The starting design was a 112-residue nanobody set against the addiction module toxin RelE from Hyphomicrobiales. It sat across a strand near the target's N-terminus and the helices beside it, using its framework as well as its CDR loops.

Target sequence: MPRLVLSRQAARFLEALPTKQARQIAEKIAALAENPDAPASEPLRGYAPMRRLKAGEFRIVFVVEQDVLEIRLIGKRNDDEIYKALARALRK

Starting nanobody: EVQLVESGGGLVQAGGSLRLSCVASGITDRSIMMAWYRQPPGNERDWVATIVGSIAMYADSVKGRFTVSRDNAKNTLYLQMNSLEPEDTATYYCWDDDSNIWGQGTLVTVSS

A model of the two together, with the target as the first chain:
């Protein structure tokens, strides 16, 4: 079982959401921690090895390396800020 | 510096309950995520539960039986373990994301 790590962005996003929505996302994250190869995820184009998982109106960007599952970003499906944050993080 | 000290482990019969505590010292207000892991004898460390603010996440093997909670005023992370099974036997570790520090662990033994 991989170690589950959330980025600070992901953790703060969850903390700010209404409880019901936060629990929906948390259930998806827990399922990833049990089996990171969940068939609902897809490669994040241009950002290998990152993958994206749909969770209703939300998107979860994650990566699995060795024994760590890292939740890199969480955002709404049409939120330009998640894609801008991802681009900034990957530029270093 | 940051230190995490787990306690509350012991020997319990299957079906019983235990409450683990993890007291954190030196931790800052910026710590919003803490977690419990466990290492069964002869096996690797497995994820058990994570809490982010008030939102808890659980491994399938413990969901419905374990409850993670946090008292920020006391800087203490708790794990309430109910309906314990022999497969829950492990050393339980507390983890804090801000410091990336592990505690030294507390042993839980569940007899059949």
């Amino acid at each position: 079982m991989p170690r589950l790590v959330l980025s600070r962005q992901a953790a703060r996003f969850l903390e700010a959401l209404p409880t019901k929505q936060a629990r929906q996302i948390a259930e998806k994250i827990a399922a990833l921690a049990e089996n990171p190869d969940a068939p609902a995820s897809e490669p994040l184009r241009g950002y290998a090895p990152m993958r994206r998982l749909k969770a209703g109106e939300f998107r979860i960007v994650f990566v699995v390396e060795q024994d760590v599952l890292e939740i890199r970003l969480i955002g709404k499906r049409n939120d330009d800020e998640i894609y801008k944050a991802l681009a900034r993080a990957l530029r270093k | 510096e940051v230190q995490l000290v787990e306690s509350g482990g012991g020997l319990v019969q299957a079906g019983g309950s235990l409450r683990l505590s993890c007291v954190a010292s030196g931790i800052t207000d910026r710590s919003i995520m803490m977690a419990w892991y466990r290492q069964p004898p002869g096996n690797e460390r497995d994820w058990v539960a994570t809490i982010v603010g008030s939102i808890a996440m659980y491994a399938d093997s413990v969901k419905g039986r374990f409850t993670v909670s946090r008292d920020n005023a006391k800087n203490t992370l708790y794990l309430q373990m109910n309906s314990l099974e022999p497969e829950d036997t492990a050393t339980y570790y507390c983890w804090d994301d801000d410091s990336n520090i592990w505690g030294q662990g507390t042993l839980v033994t569940v007899s059949s």

Residues are numbered sequentially along each chain, not by an antibody scheme. Every structure and every change in binding described here was computed, not measured.

In the binder's framework, Tyr37 hydrogen-bonded to the backbone of target Leu4 and, like Trp102, lay against target Arg3. Binder Trp47 covered target Leu4, Ala30 and Ala33, while the backbone of binder Asp60 hydrogen-bonded to target Glu34. CDR1 and CDR2 brought mostly hydrophobic side chains to the strand and helices, and Asp98 in CDR3 formed a salt bridge with target Arg8. Each step mutated the parent, meaning the best design so far, and was judged against it. All mutations were in the binder.

The first step changed alanine 59 to asparagine in CDR2, where the alanine had only grazed target Glu34. The predicted verdict was reduced binding. Asn59 gained a hydrogen bond to Glu34, and binder Asp60 no longer sat close to that like charge. Both changes looked favorable, so the contacts did not explain the loss.

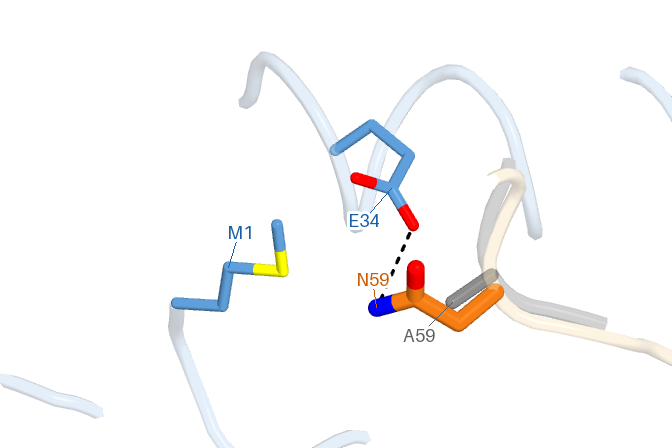
Alanine 59 to asparagine near target Met1 and Glu34, with the old side chain gray, the new one orange and target residues blue. Each close-up shows one of several predicted models, with close polar atoms joined by dashes; the description keeps to bonds found in a majority of the models.

The second step combined isoleucine 32 to glutamate, glycine 53 to glutamate and aspartate 97 to leucine. Ile32 in CDR1 had rested on target Ala11, Arg12 and Glu15, while Gly53 skimmed target Glu15 and Asp97 skimmed target Leu6. Carrying these mutations, the binder was greatly impaired in predicted binding. No reliable pose emerged. Placing acids near Glu15 may have caused repulsion, but no mutation was tested alone.

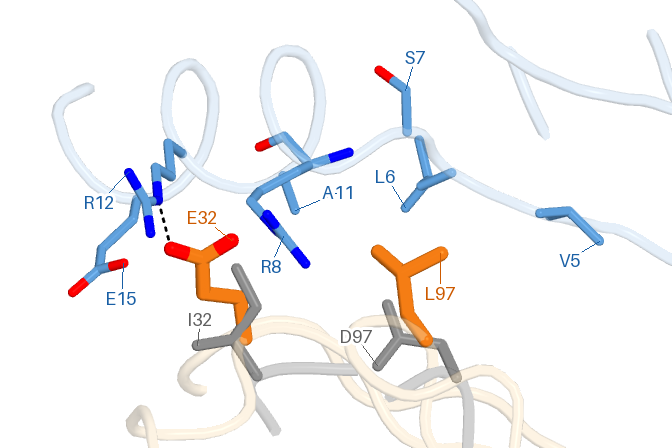
Isoleucine 32 to glutamate and aspartate 97 to leucine, with target Leu6, Ala11, Arg12 and Glu15.

Next came methionine 33 to valine, threonine 50 to glutamine and aspartate 98 to tyrosine. Met33 had leaned on target Leu6, Thr50 had brushed target Leu4, and Asp98 had paired with target Arg8. The variant showed much poorer predicted binding, and its placement was uncertain. Tyrosine could not keep the salt bridge, and glutamine may have crowded the strand, though the blame could not be divided.

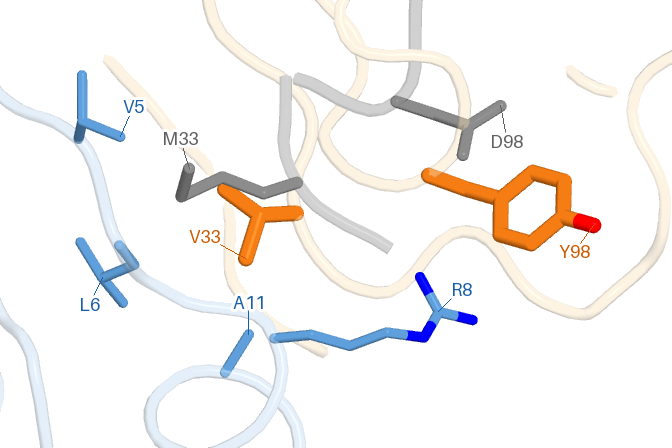
Methionine 33 to valine and aspartate 98 to tyrosine, with target Val5, Leu6, Arg8 and Ala11.

The fourth step examined isoleucine 32 to leucine, isoleucine 55 to leucine and alanine 59 to glycine. Ile32 had lain on the helix bearing target Ala11, Ile55 against target Thr19 and Ala22, and Ala59 just within reach of target Glu34. Modelled binding was diminished, and no trustworthy pose was found. Leucine matches isoleucine in size but branches farther from the backbone, so shape may have mattered, as may the flexibility added by glycine.

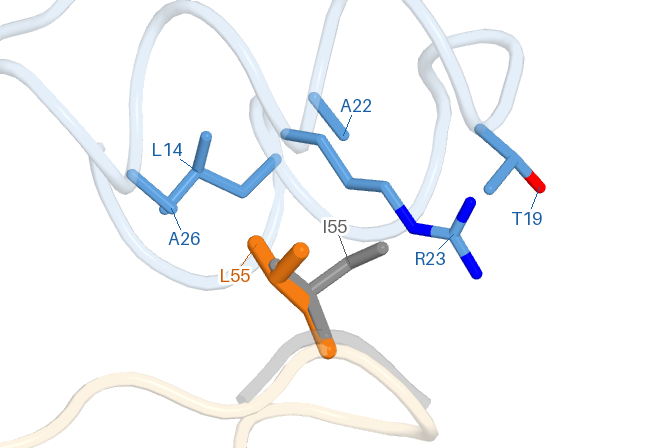
Isoleucine 55 to leucine, with target Leu14, Thr19, Ala22 and Ala26.

The fifth step changed only isoleucine 55 to phenylalanine, at the CDR2 contact with target Thr19 and Ala22. The computed verdict was sharply reduced binding. The complex could not be modelled with confidence. Since both side chains are hydrophobic, the likely problem was fitting a broad, rigid ring against the target helix.

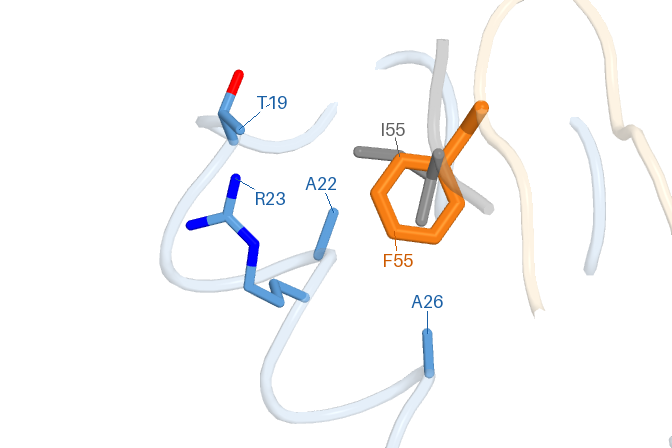
Isoleucine 55 to phenylalanine, with target Thr19, Ala22, Arg23 and Ala26.

Another CDR2 mutation, valine 52 to tryptophan, replaced a residue that had nestled against target Ala11. With it, the binder was predicted to be severely impaired in binding. It had no dependable pose. A valine in contact with an alanine implies a close approach, which probably left no room for an indole ring.

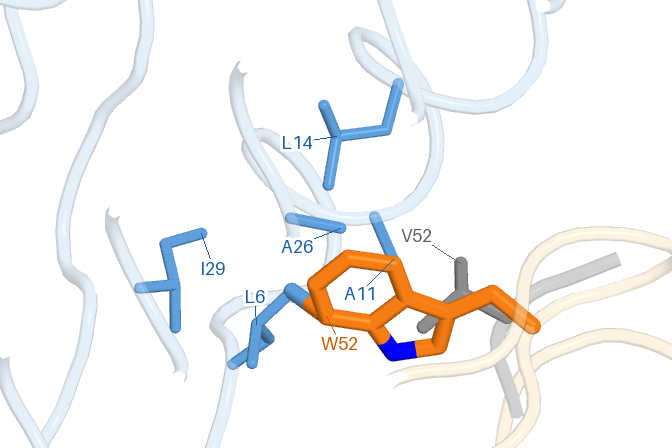
Valine 52 to tryptophan, with target Leu6, Ala11, Leu14 and Ile29.

The seventh step joined aspartate 29 to phenylalanine, isoleucine 55 to valine and aspartate 97 to glutamine. Asp29 in CDR1 had made no lasting target contact, Ile55 had met target Thr19 and Ala22, and Asp97 in CDR3 had scarcely reached target Leu6. This variant showed far better predicted binding and became the parent.

Gln97 lay against target Val5 and hydrogen-bonded to the backbone of Leu6. Val55 kept Ala22 but left Thr19, and Phe29 found no steady partner. Elsewhere, binder Trp95 settled on target Arg3, binder Ile32 left target Arg12, and binder Glu44 was no longer near the like charge of target Asp67. Glutamine is longer than aspartate and can donate a hydrogen bond, which plausibly suited the strand's edge, but the gain belonged to the mutations as a set.

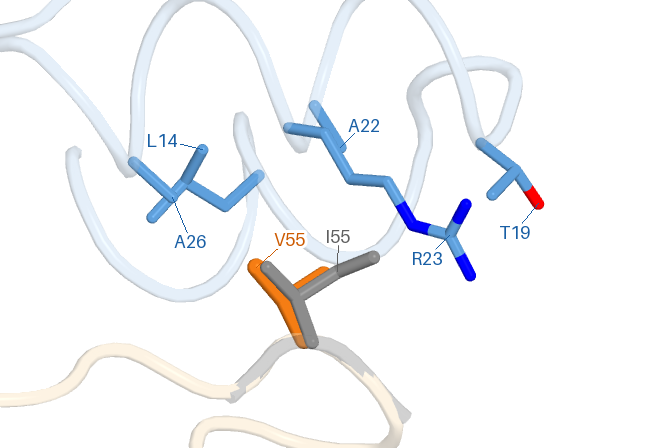
Isoleucine 55 to valine, with target Leu14, Thr19, Ala22 and Ala26.

On this parent, the eighth step examined alanine 59 to methionine, glutamine 97 to valine and aspartate 98 to serine. Gln97 had held target Val5 and Leu6, while Ala59 only grazed target Glu34 and Asp98 by now only grazed target Arg8. Predicted binding was greatly diminished, with no convincing pose. Valine's side chain cannot hydrogen-bond to the strand, which was one possible cause among the three mutations.

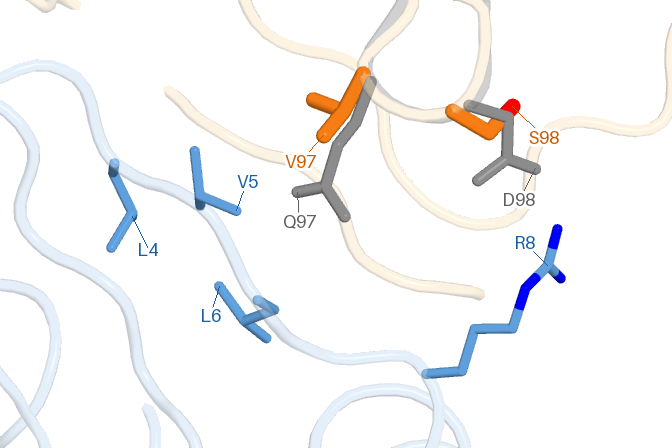
Glutamine 97 to valine and aspartate 98 to serine near target Val5, Leu6 and Arg8, with the variant laid onto the earlier design's pose.

The ninth step brought phenylalanine 29 to tyrosine, glutamine 97 to alanine and asparagine 100 to aspartate. Phe29 had lacked a steady partner, Gln97 had gripped the target strand, and Asn100 had brushed target Arg3. The model's verdict was reduced binding. Asp100 formed a salt bridge with Arg3 and binder Val55 reached target Leu14, but neither Tyr29 nor Ala97 held any steady contact. The new charge pair apparently did not repay the loss of the glutamine's packing and hydrogen bond.

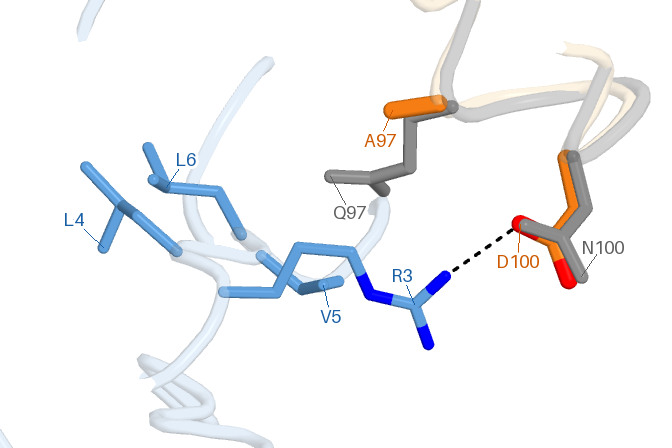
Glutamine 97 to alanine and asparagine 100 to aspartate, with target Arg3, Leu4, Val5 and Leu6.

Then came valine 55 to glutamine, glutamine 97 to glutamate and aspartate 98 to glutamine. These residues had, respectively, rested on target Ala22, bonded to the backbone of target Leu6 and skimmed target Arg8. Carrying all three, the binder was heavily impaired in computed binding, and its pose was unresolved. Glutamate has glutamine's shape but normally cannot donate a side-chain hydrogen bond, and a polar residue at 55 may also have suited its nonpolar partner poorly.

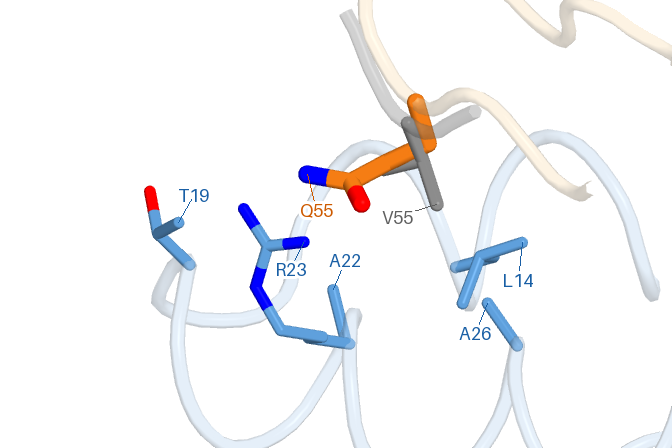
Valine 55 to glutamine, with target Leu14, Thr19, Ala22 and Ala26.

The eleventh step combined alanine 56 to leucine, alanine 59 to glycine and aspartate 98 to tyrosine. The old residues had only light contact with target Ala26, Glu34 and Arg8, respectively. The variant showed poorer predicted binding. Leu56 and Gly59 still just brushed their partners, and Tyr98 had none. Losing the acid near Arg8 or loosening CDR2 may have contributed, but such faint contacts explained little.

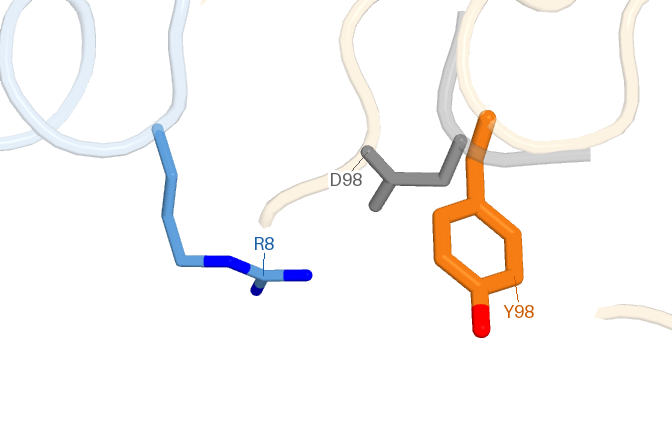
Aspartate 98 to tyrosine, with target Arg8.

The twelfth step examined valine 55 to serine, tryptophan 95 to phenylalanine and glutamine 97 to asparagine. Val55 had touched target Ala22, Trp95 target Arg3, and Gln97 target Val5 and Leu6. Modelled binding was strongly diminished, and no secure pose remained. Each replacement was smaller, so several contacts may have weakened together. Asparagine, for example, keeps the amide but has less reach.

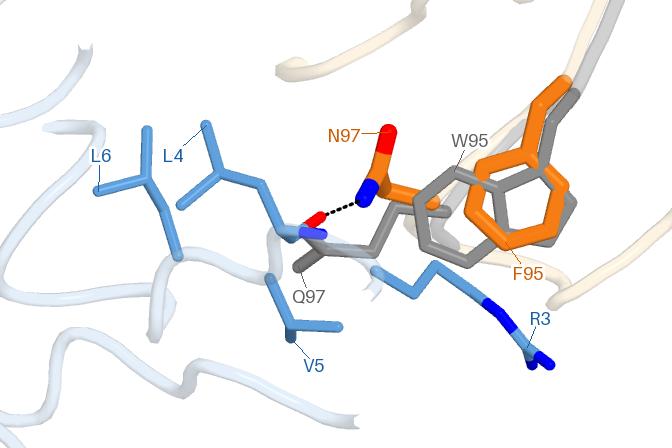
Glutamine 97 to asparagine and tryptophan 95 to phenylalanine, along target Arg3 to Leu6.

The thirteenth step changed methionine 33 to alanine, shortening the CDR1 side chain that had leaned on target Leu6. The predicted verdict was improved binding, and this variant became the parent. Ala33 made no steady contact, but binder Val52 now reached Leu6 and binder Lys63 formed a salt bridge with target Glu27. Binder Val55 shifted from target Ala22 to Leu14, and binder Asp60 stopped pressing against the like-charged target Glu34 while keeping its backbone hydrogen bond. Removing bulk probably let the surfaces settle into a better fit.

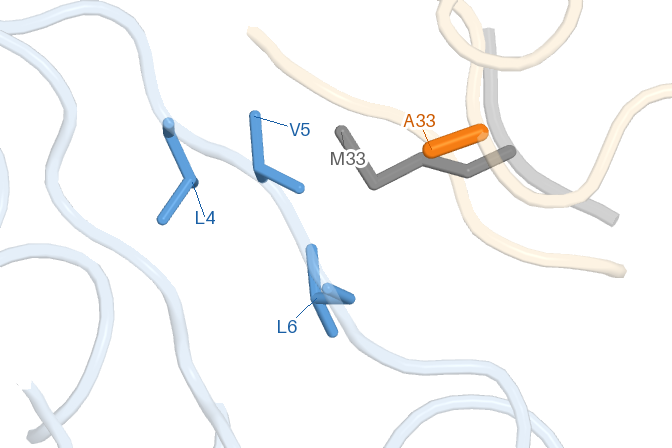
Methionine 33 to alanine, with target Leu4, Val5 and Leu6.

Next was glutamine 97 to histidine, at the contact with target Val5 and the Leu6 backbone. Carrying histidine, the binder was impaired in predicted binding. His97 kept both the packing and the hydrogen bond, so the contacts did not account for the drop. Its stiffer ring may have made them with less favorable geometry.

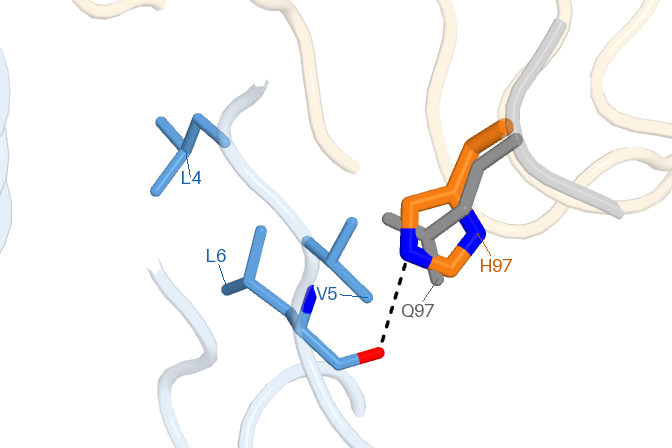
Glutamine 97 to histidine, with target Leu4, Val5 and Leu6.

The fifteenth step, valine 55 to isoleucine, restored the starting residue where valine had been resting on target Leu14. The variant showed essentially unchanged predicted binding, and the parent was kept. Ile55 lay on target Ala22 instead, and binder Ala59 drew against target Glu34. Either beta-branched side chain seemed to fit, suggesting that valine had not driven the gain in the seventh step, although the background now differed.

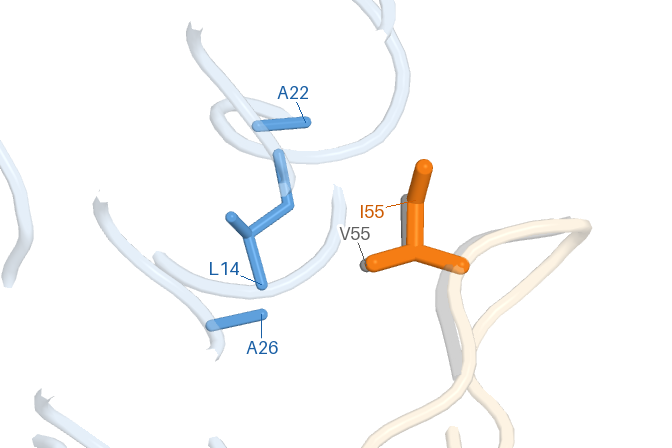
Valine 55 to isoleucine, with target Leu14, Ala22 and Ala26.

The sixteenth step examined alanine 56 to valine, where the alanine had hardly touched target Ala26. Computed binding was about the same, so the mutation was not carried forward. Val56 remained marginal, probably too peripheral to matter much. New contacts of binder Val52 with target Glu15, and of binder Met57 with target Leu6, brought no evident benefit.

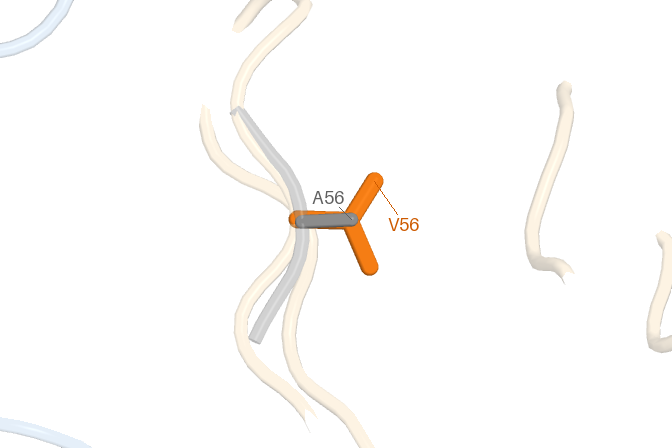
Alanine 56 to valine, with no target residue close enough to be drawn.

The seventeenth step changed glutamine 97 to tryptophan, again at the contact with target Val5 and Leu6. The modelled verdict was greatly reduced binding. No credible pose was obtained. Tryptophan can donate a hydrogen bond, but its bulk probably could not be accommodated at the strand's edge.

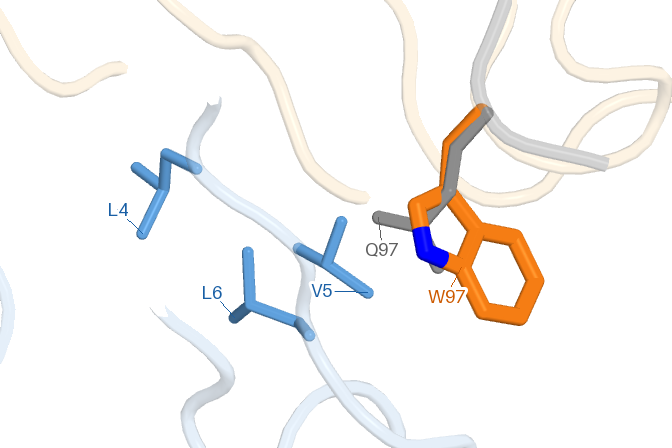
Glutamine 97 to tryptophan near target Leu4, Val5 and Leu6, with the variant laid onto the earlier design's pose.

The eighteenth step combined glycine 53 to isoleucine, alanine 56 to valine and tryptophan 95 to tyrosine. Gly53 had skimmed target Glu15, Ala56 had skimmed target Ala26, and Trp95 had covered target Arg3 and Val5. With these mutations, the binder was impaired in predicted binding. It took a different pose, with Ile53 on target Ala22 and no steady contact from Val56 or Tyr95. Since Val56 alone had been neutral, the added bulk at 53 or the smaller ring at 95 was the likelier cause.

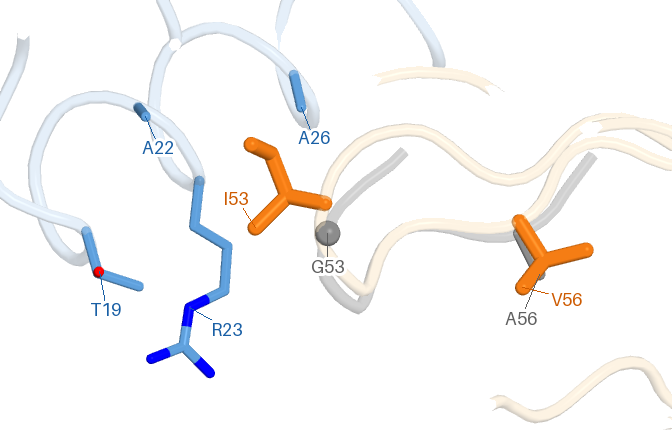
Glycine 53 to isoleucine and alanine 56 to valine near target Thr19, Ala22, Arg23 and Ala26, with the old binder laid onto the new pose.

The best design overall came from the thirteenth step and carried aspartate 29 to phenylalanine, methionine 33 to alanine, isoleucine 55 to valine and aspartate 97 to glutamine. It was predicted to bind far better than the start, through a confidently modelled interface.

Final nanobody: EVQLVESGGGLVQAGGSLRLSCVASGITFRSIAMAWYRQPPGNERDWVATIVGSVAMYADSVKGRFTVSRDNAKNTLYLQMNSLEPEDTATYYCWDQDSNIWGQGTLVTVSS

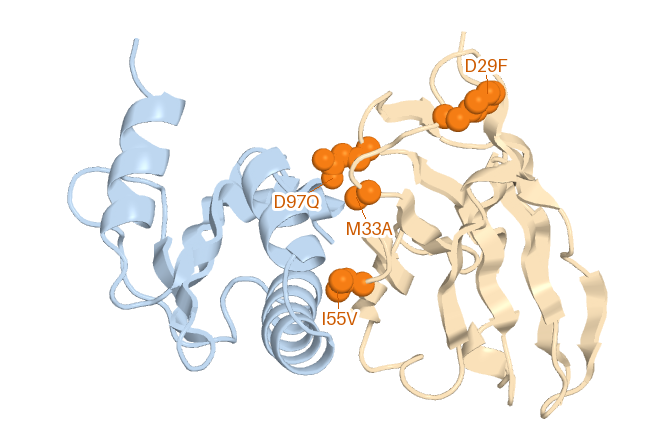
The whole final complex, with the target pale blue, the binder pale orange and the side chains that differ from the start as orange spheres.

The predictions favored a binder that held the target strand from Arg3 to Leu6 through both packing and backbone hydrogen bonds. Binder Tyr37 and Gln97 supplied those bonds, Trp95 covered target Arg3 and Val5, and Thr50 met target Leu4. Position 97 favored a slim, neutral side chain with a long reach, and both histidine and tryptophan fared worse there when tested alone.

Against the helices, the predictions favored compact hydrophobic residues in CDR2: valine at 52 for target Ala11 and nearby Leu6, and valine or isoleucine at 55 for target Leu14 or Ala22. Position 33 did better with alanine than methionine, while Ile32 ended against target Arg8. Binder Trp47 on target Leu4, Ala30 and Ala33, Met57 on target Ala26 and Ile29, and the polar links from Asp60 to target Glu34 and Lys63 to target Glu27 completed the interface, though none was tested by mutation. The predictions warned against large rings at 52, 55 and 97, and against trading the hold on the strand for a salt bridge elsewhere.